# An antibody Fv against ORF 131: reading the interface

The target was ORF 131 from Sulfolobus islandicus rudivirus 1 variant XX. Its site combined a helical face, exposed strands and a lysine-rich loop.

Target sequence: GMASLKEIIDELGKQAKEQNKIASRIMKIKGIKRIVVQLNAVPQDGKIRYSMTIHSQNNFRKQIGITPQDAEDLKLIAEFLEKYSDFLNEYVKFTPR

Starting Fv: VH: EVQLVESGGGLVQPGGSLRLSCAASGYNSILDYAHWVRQAPGKGLEWVARVDLQTETTSYNQKFKGRFTLSVDNSKNTAYLQMNSLRAEDTAVYYCARNFIEWWGQGTLVTVSS VL: DIQMTQSPSSLSASVGDRVTITCRSSQSLYIEGLEEELHWYQQKPGKAPKLLIYTVDELDSGVPSRFSGSGSGTDFTLTISSLQPEDFATYFCSQDYFTPTTFGQGTKVEIK

Predicted structure:
């Protein structure tokens, strides 16, 4: 539950603070295939700043920051992709592992 | 073709030190952990430590408090386990592993004995 | 630390038998929406462990379909539907949600 998630987040923050480095953890969302979701704990000004990022597997250099306020946008993106998937698959290729 | 190769094991007296190496070749994931896991003769698996290969942050089993230090050299795709103040109970095969997915090395034996 | 307790510690079975091994965590591994980081490994004498199943029920590449995993929360099961000669080994579960990563004590599957 939320207590377990809090425990994971707090551990990451402690790791980042003690080592004065960004600490990251992959959030393994159930069913996700190619997209990597990361939680990051960033030491800044004596405090820990948390962020979440996404990127495609094997391309960590093109990360996009996301927040909970982006949830509706991500939902709309998913709906668009689902609606046009047959058509878009002719142009935008999925490269499986 | 994907290989994890441990080295640096051997016979050492109590109180001694050893540095283990784990070189990876073939397959490499940049967003990955390197782990050390040990197994005493006839015993189960015991996690020692991990390092995040992207950030180089480390986590340790507190049992080894202050005696073991994990580091990484990403330019050589190699993780290191520095073991100090070794004790007889540290006698084990030491494996390196990646994220516990499918890649384990063959192990390197550390024997701590007078 | 999270204790992982396997049952039984050992068993004797014949080729063709259905084998069930359980793994119990001292703390729930369930967070809605996330995979449970409960994994199963096989180890034969003199060899390194080999991943069989990751995130409860996903078979690793090349693992025969007679292996399956199930469970959630604190109780997890590895099943071998029809035991083969190459399956006589020691099996370990692990959790990788919380630091330290912990393993079950192992279950040795022997020829009857």
């Amino acid at each position: 539950g939320m207590a377990s998630l809090k425990e994971i987040i707090d551990e990451l923050g402690k790791q980042a603070k003690e080592q004065n480095k960004i600490a990251s953890r992959i959030m393994k969302i159930k069913g996700i295939k190619r997209i990597v979701v990361q939680l990051n704990a960033v030491p800044q000004d004596g405090k820990i700043r948390y962020s979440m990022t996404i990127h495609s597997q094997n391309n960590f250099r093109k990360q996009i920051g996301i927040t909970p306020q982006d949830a509706e946008d991500l939902k709309l993106i998913a709906e668009f992709l689902e609606k046009y998937s047959d058509f878009l698959n002719e142009y935008v290729k999925f490269t499986p592992r | 073709e994907v290989q994890l190769v441990e080295s640096g094991g051997g016979l050492v007296q109590p109180g001694g030190s050893l540095r283990l190496s784990c070189a990876a070749s073939g397959y490499n994931s940049i967003l990955d952990y390197a782990h050390w896991v040990r197994q005493a003769p006839g015993k189960g698996l015991e996690w020692v430590a991990r390092v995040d290969l992207q950030t180089e942050t480390t986590s340790y089993n507190q049992k080894f408090k202050g005696r073991f230090t994990l580091s990484v050299d990403n330019s050589k795709n190699t993780a290191y386990l520095q073991m100090n103040s070794l004790r007889a109970e540290d006698t084990a095969v030491y494996y390196c592993a990646r994220n516990f997915i499918e890649w384990w090395g063959q192990g390197t034996l550390v024997t701590v004995s007078s | 630390d999270i204790q992982m307790t396997q049952s039984p510690s050992s068993l004797s079975a014949s080729v063709g038998d259905r084998v069930t091994i359980t793994c119990r965590s001292s703390q729930s591994l369930y967070i809605e929406g996330l995979e449970e980081e409960l994994h199963w490994y096989q180890q034969k004498p003199g060899k390194a462990p080999k991943l069989l199943i990751y995130t409860v029920d996903e078979l690793d590449s090349g693992v025969p379909s007679r292996f399956s995993g199930s469970g959630s929360g604190t109780d997890f099961t590895l099943t071998i539907s029809s035991l083969q000669p190459e399956d006589f080994a020691t099996y370990f579960c692990s959790q990788d949600y919380f630091t330290p990563t912990t393993f079950g004590q192992g279950t040795k599957v022997e020829i009857k």

Every complex described here was a model, and every binding outcome was a prediction drawn from such models rather than a measurement. Antibody residues carry HC or LC for the heavy or light chain, and residues without a prefix belong to the target. Numbering is sequential along each chain.

At the start, the light chain lay against S4, E7, I8 and E11 on the target helix and followed the loop from K28 to G31. The heavy chain met Q15 and Q19, ran along K21 to S24, and reached H55 and F60. Each round changed the best design so far, called the baseline, and was compared with it.

## The target's loops and helical face

Round 1 made HC R50->M + HC T55->S + LC L34->I, and predicted binding was greatly reduced. HC T55 had rested on I22 and hydrogen-bonded to its backbone, LC L34 had lain against I29, and HC R50 had only grazed E11. The variant could not be placed reliably, so its contacts offered no explanation.

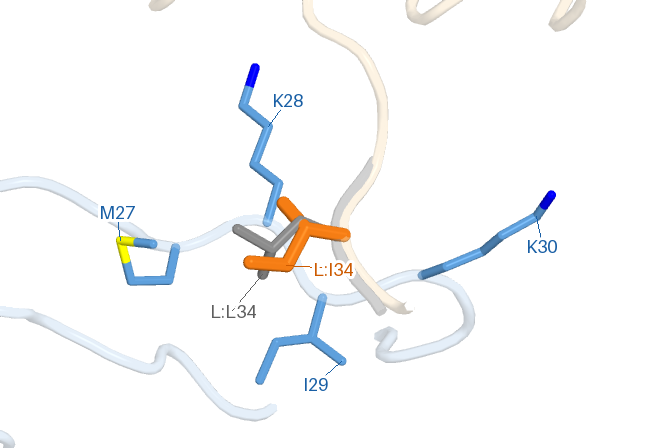
LC L34->I beside target M27 to K30, with the old side chain gray, the new one orange and target residues blue. Only one of the repeated predictions is pictured each time, with dashes for its possible hydrogen bonds; only those that persist from model to model count as bonds in the text.

Round 2 tried HC T55->D + LC D96->E + LC F98->V + LC T99->N, and computed binding went far down. LC F98 had covered S4, E7 and I8, while LC T99 had hydrogen-bonded to E11. No dependable pose emerged. Disturbing these helix contacts along with the hold of HC T55 on I22 may have been too much at once.

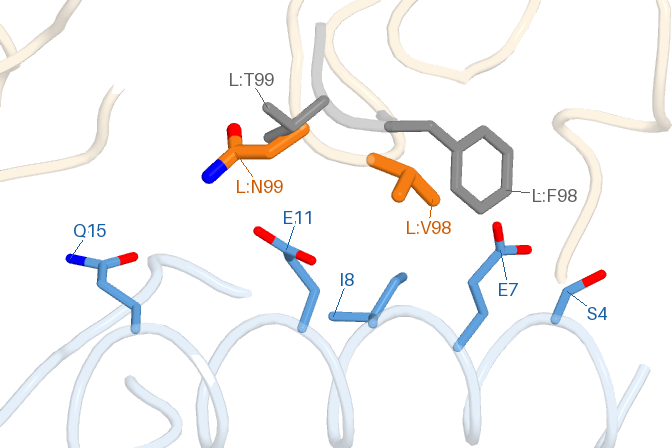
LC F98->V + LC T99->N near target S4, E7, I8, E11 and Q15.

With LC S28->Y + LC L34->K + LC F98->N in round 3, predicted affinity decreased sharply. Nonpolar side chains that had touched I29 and I8 became charged or polar, and the model settled on no clear arrangement. Lysine was plausibly a poor neighbor for a target loop already carrying K28 and K30.

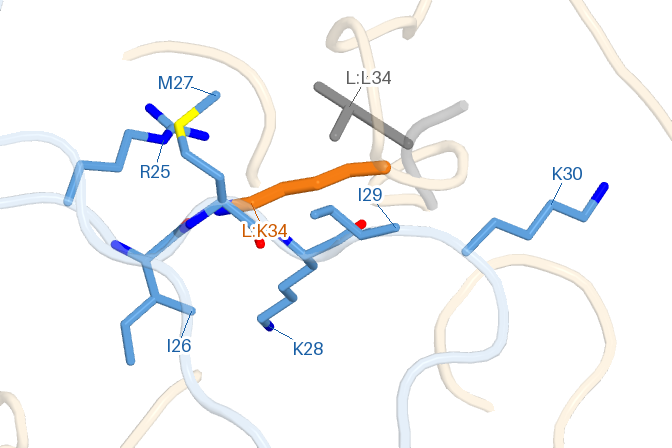
LC L34->K near target R25 to K30, with the variant laid onto the earlier pose.

Round 4, LC I31->T + LC L34->I + LC E35->T + LC Y97->S, was far inferior by the score. LC I31 and LC Y97 had covered S4, L5 and I8 between them, while LC L34 and LC E35 had lined the lysine-rich loop. Smaller side chains probably gave up packing surface, although the new placement was too uncertain to confirm this.

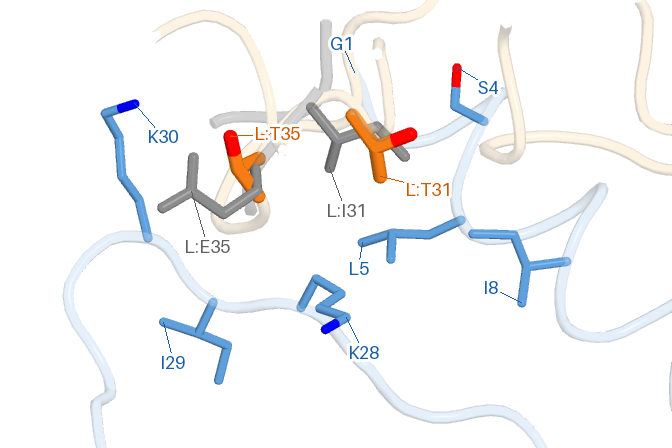
LC E35->T + LC I31->T with target S4, L5, I8 and K28 to K30.

Round 5 introduced HC Y33->T + HC E56->D + HC T57->S + LC T99->E, and computed binding went down steeply. HC Y33 had hydrogen-bonded to the S24 backbone, and HC T57 had nestled among Q15, K21 and A23. The new LC E99 might have repelled E11, the threonine's former partner, but there was no trustworthy complex in which to check.

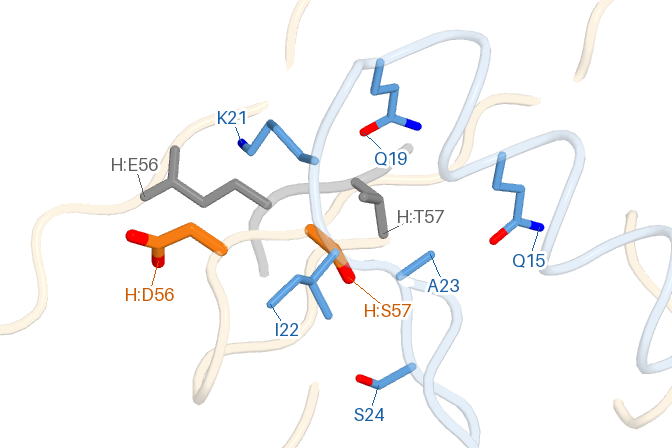
HC T57->S + HC E56->D beside target Q15, Q19 and K21 to S24.

## Around S24, I8 and F60

In round 6, HC D52->S + HC T57->L + LC Y30->H left predicted binding essentially unchanged. HC L57 kept the threonine's packing partners and added Q19, while HC S52 made no lasting contact. LC H30 preserved the backbone hydrogen bond to G1, which needs no particular side chain. Elsewhere, the salt bridge from LC E37 to R25 disappeared.

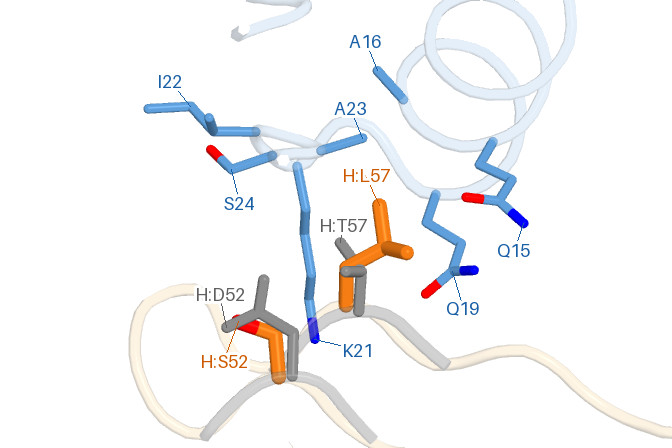
HC T57->L + HC D52->S near target Q15, Q19 and K21 to S24.

Round 7 combined HC D52->G + LC L34->S + LC F98->Y, and predicted affinity decreased greatly. Serine removed the bulk that had met I29, and tyrosine added a hydroxyl to the ring beside I8. No credible pose remained. Every variant altering LC L34 had fared badly, though always with other changes present.

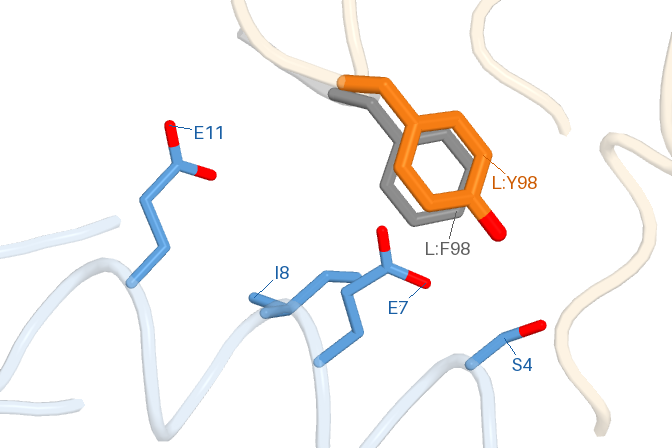
LC F98->Y against target S4, E7, I8 and E11, with the variant laid onto the earlier pose.

Round 8, HC L31->D + HC Y33->E + HC S59->D + LC Y97->E, was about level with the baseline by the score. HC D31 gave up F60 but hydrogen-bonded to H55 and the N58 backbone. HC E33 lost the bond to S24, LC E97 lost the packing on I8, and HC D59 sat near the like-charged E11. Gains and losses may have cancelled, and the starting design remained the baseline.

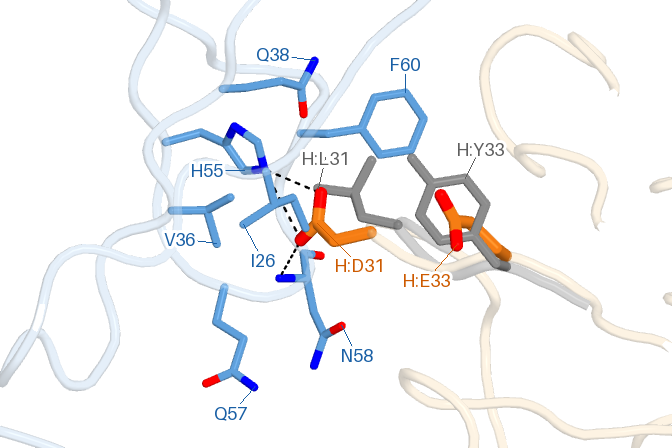
HC L31->D + HC Y33->E among target I26, Q38, H55, N58 and F60.

Round 9 made HC I30->P + HC D52->E + LC F98->L, and predicted binding was improved. HC D52 had scarcely reached S24, whereas glutamate, one carbon longer, hydrogen-bonded to both its backbone and side chain. HC P30 touched H55 as well as F60. LC L98 lay against E7 and E11, and neighboring LC Y97 gained hydrogen bonds to E7 and the S4 backbone. No single change could be credited, and all three entered the new baseline.

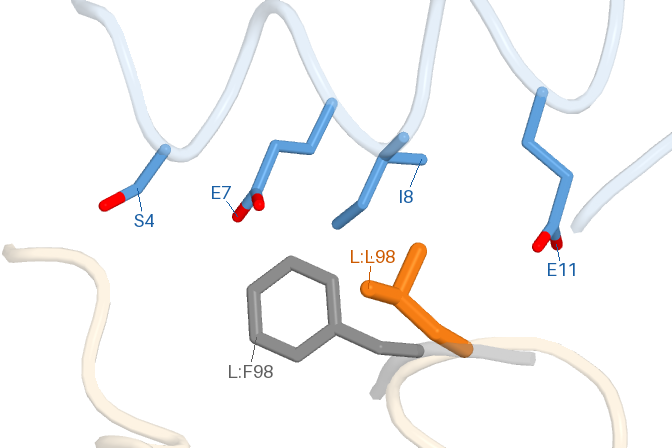
LC F98->L beside target S4, E7, I8 and E11.

## HC CDR2 and LC CDR3 along the strand and helix

After HC T57->W + LC I31->Y + LC E35->W + LC T99->H in round 10, computed binding went far down. The old residues had fitted against A23, the helix and the lysine-rich loop. Each was replaced by a larger ring, so crowding was a reasonable suspicion, but the variant had no reliable pose to inspect.

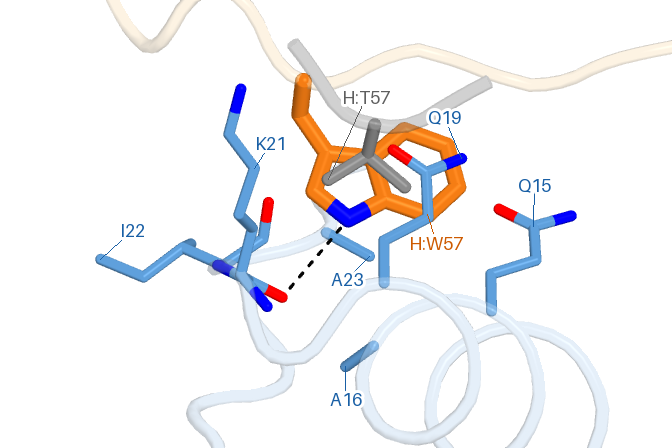
HC T57->W near target Q15, Q19 and K21 to A23.

Round 11 tested HC P30->H + HC T57->V + HC T58->H, and predicted affinity held about steady. HC H30 kept F60 but not H55. HC V57, lacking a hydroxyl, lost the bond to the I22 backbone and leaned on K21 and A23. HC H58 retained the bonds to Q19 and added packing there, perhaps offsetting the loss of contact between HC E52 and S24.

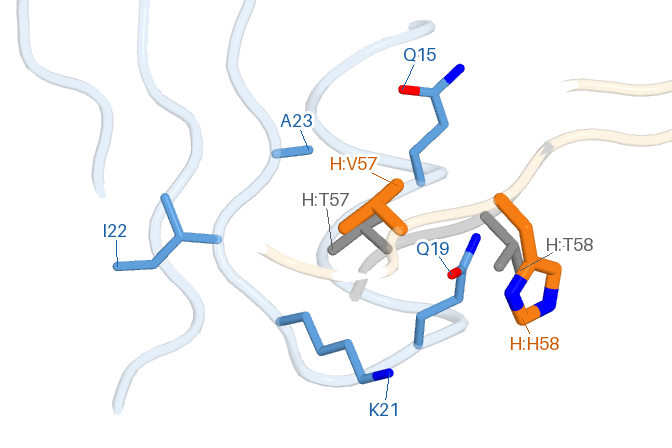
HC T57->V + HC T58->H with target Q15, Q19 and K21 to A23.

Round 12 applied HC P30->I + LC Y97->L + LC L98->F, with predicted binding roughly unchanged. HC I30 now met Q57, and LC F98 returned to S4, E7 and I8. LC L97 lost the tyrosine's hydrogen bonds to the helix but kept I8 and its own backbone bond to R25. Reversing two of the round 9 changes at little cost hinted that HC E52 mattered, though the accompanying leucine clouded that comparison.

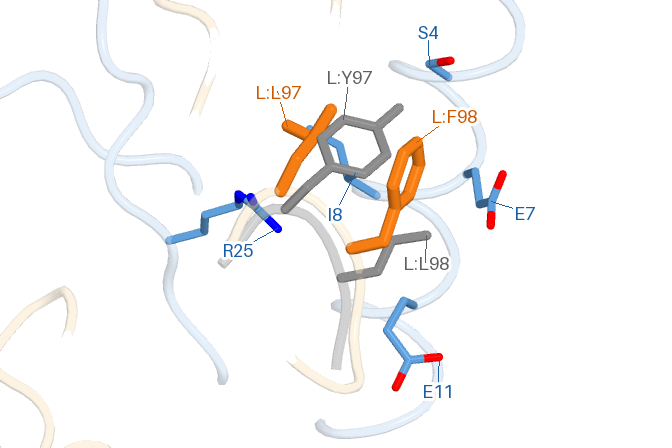
LC Y97->L + LC L98->F near target S4, E7, I8, E11 and R25.

Round 13, HC S29->R + HC Y33->I + HC T58->D + LC Y97->L, was inferior by the score. Neither HC R29 nor HC I33 found a stable partner, while HC D58 still held Q19 and LC L97 behaved as before. The bonds to S24 from both HC Y33 and HC E52 were gone, and that combined loss was a plausible cause.

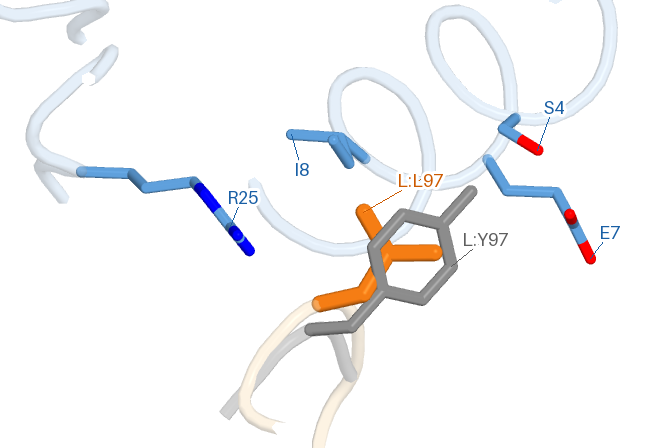
LC Y97->L beside target S4, E7, I8 and R25.

In round 14, HC T55->Y + LC E35->D + LC Y97->R left computed binding about where it was. LC R97 traded packing on I8 for a salt bridge with E7. HC Y55 still touched I22 but lost the hydrogen bond, and the shorter LC D35 kept only its backbone pairing with K28. HC E52 again let go of S24. The new charge pair may have compensated for these losses.

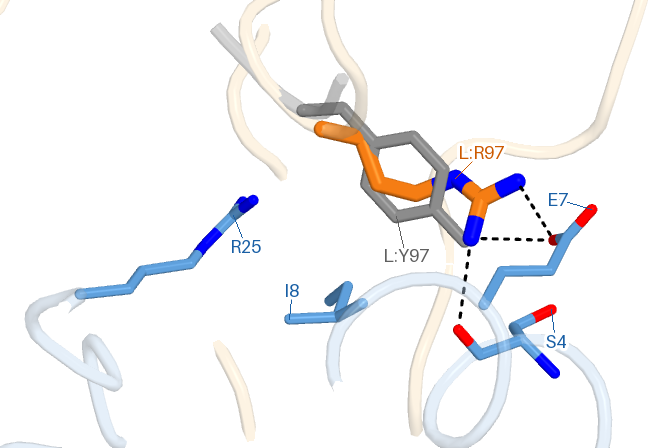
LC Y97->R with target S4, E7, I8 and R25.

Round 15 brought HC L31->V + HC E56->G + LC D96->G + LC Y97->L, and predicted affinity increased. In the baseline, HC L31 had come to lie on S24, R25, I26 and Q38, and valine kept those partners. HC G56 and LC G96 preserved backbone bonds to K21 and R25, respectively, suggesting that the acidic side chains were dispensable. LC L97 gave up its helix hydrogen bonds but stayed on I8, joined by LC L98, and HC F100 reached K28.

The contacts did not clearly explain the gain, and LC Y97->L had already appeared in level and inferior variants. All four changes were carried into the baseline.

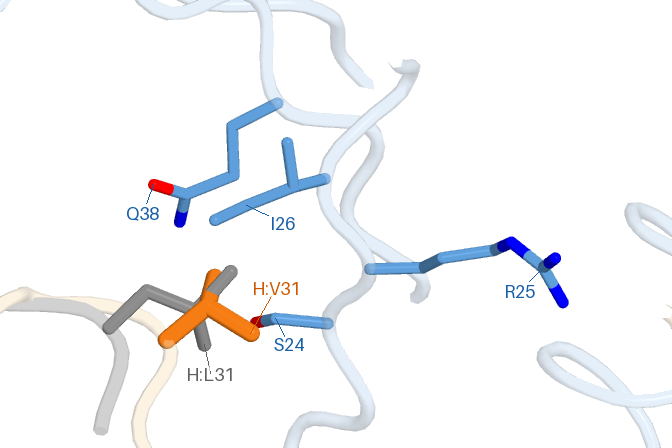
HC L31->V against target S24, R25, I26 and Q38.

## From I22 to the lysine-rich loop

With HC V31->I + HC T57->R + LC Q27->S in round 16, predicted binding was reduced. The pose shifted: HC I31 moved to V36 and Q57, and HC R57 reached S24 and N40 instead of bonding to the I22 backbone. LC S27 no longer reached E7, and HC Y33 lost S24. Leucine and valine had appeared at HC 57 in level variants, so arginine's length or charge may have contributed.

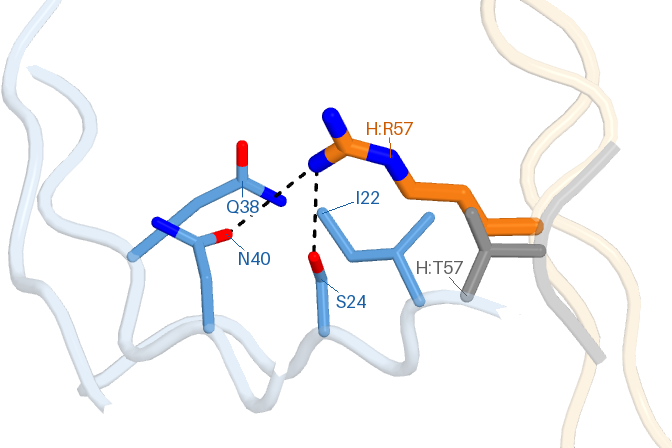
HC T57->R near target I22, S24, Q38 and N40, with the old binder laid onto the new pose.

Round 17, HC Q54->A + HC T55->D + HC F100->Q + LC E37->P, was far inferior by the score. HC A54 touched F60 and HC Q100 stayed on K28, but proline removed the salt bridge from LC E37 to K28. HC D55 left I22 for S24, HC V31 slipped off S24 and R25, and HC R50 approached the similarly charged R25. The damage seemed to be spread across the interface.

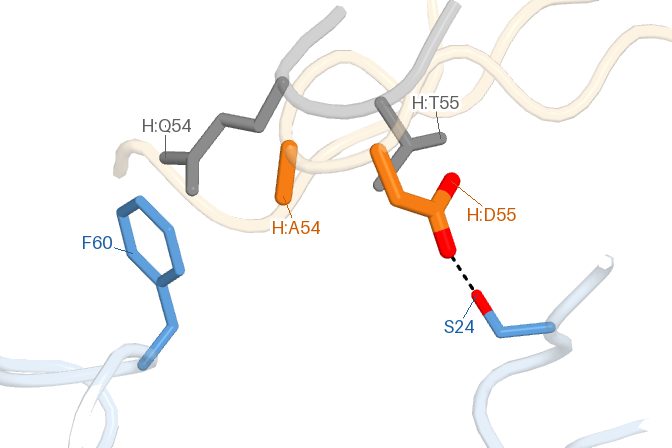
HC T55->D + HC Q54->A near target S24 and F60, with the old binder laid onto the new pose.

Round 18 made HC E52->Q + LC S28->Y + LC E35->L, and computed binding went down. HC Q52 reproduced the glutamate's contacts with S24, and LC Y28, like the serine, only brushed S4. LC L35 kept K28 and K30 but lost the hydrogen bond to the G31 backbone, while HC F100 came off K28. Removing negative charge near this basic stretch may also have been costly.

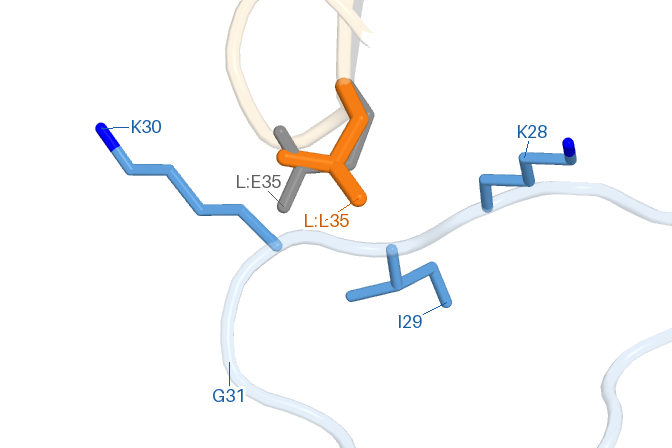
LC E35->L beside target K28, I29, K30 and G31.

## The whole interface

The best design was the one from round 15, far superior to the start by the score. It carried HC I30->P + HC D52->E + LC F98->L from round 9, together with HC L31->V + HC E56->G + LC D96->G + LC Y97->L, and its interface was modeled with confidence.

Final Fv: VH: EVQLVESGGGLVQPGGSLRLSCAASGYNSPVDYAHWVRQAPGKGLEWVARVELQTGTTSYNQKFKGRFTLSVDNSKNTAYLQMNSLRAEDTAVYYCARNFIEWWGQGTLVTVSS VL: DIQMTQSPSSLSASVGDRVTITCRSSQSLYIEGLEEELHWYQQKPGKAPKLLIYTVDELDSGVPSRFSGSGSGTDFTLTISSLQPEDFATYFCSQGLLTPTTFGQGTKVEIK

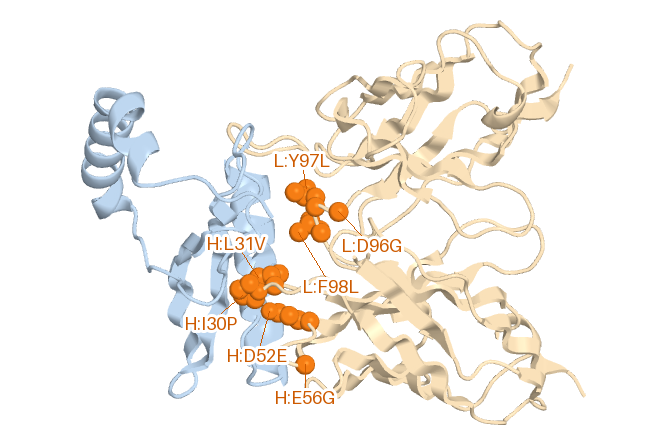
The final complex, with the target pale blue, the binder pale orange and side chains that differ from the start as orange spheres.

Along I22 to S24, the predictions favored hydrogen-bonding side chains of suitable reach: tyrosine at HC 33, glutamate at HC 52, and threonines at HC 55 and HC 57. Individual bonds could be traded away, but variants that lost those to S24 from HC Y33 never improved. Compact nonpolar residues suited the neighboring surface, with HC P30 on H55 and F60 and HC V31 on the strands. Glycine sufficed at HC 56 and LC 96, where the backbone made the contact.

On the helix, the favored arrangement was aliphatic packing from LC I31, LC L97 and LC L98, bordered by polar partners: LC Q27 for E7, LC T99 for E11 and HC T58 for Q19. At the lysine-rich loop, it was backbone pairing, LC L34 against I29, and glutamates at LC 35 and LC 37 beside K28.

The predictions argued against replacing LC L34 or LC T99, putting aspartate at HC 55 or proline at LC 37, and adding several bulky rings at once. Because every round combined changes, these preferences rested on combinations rather than on isolated residues.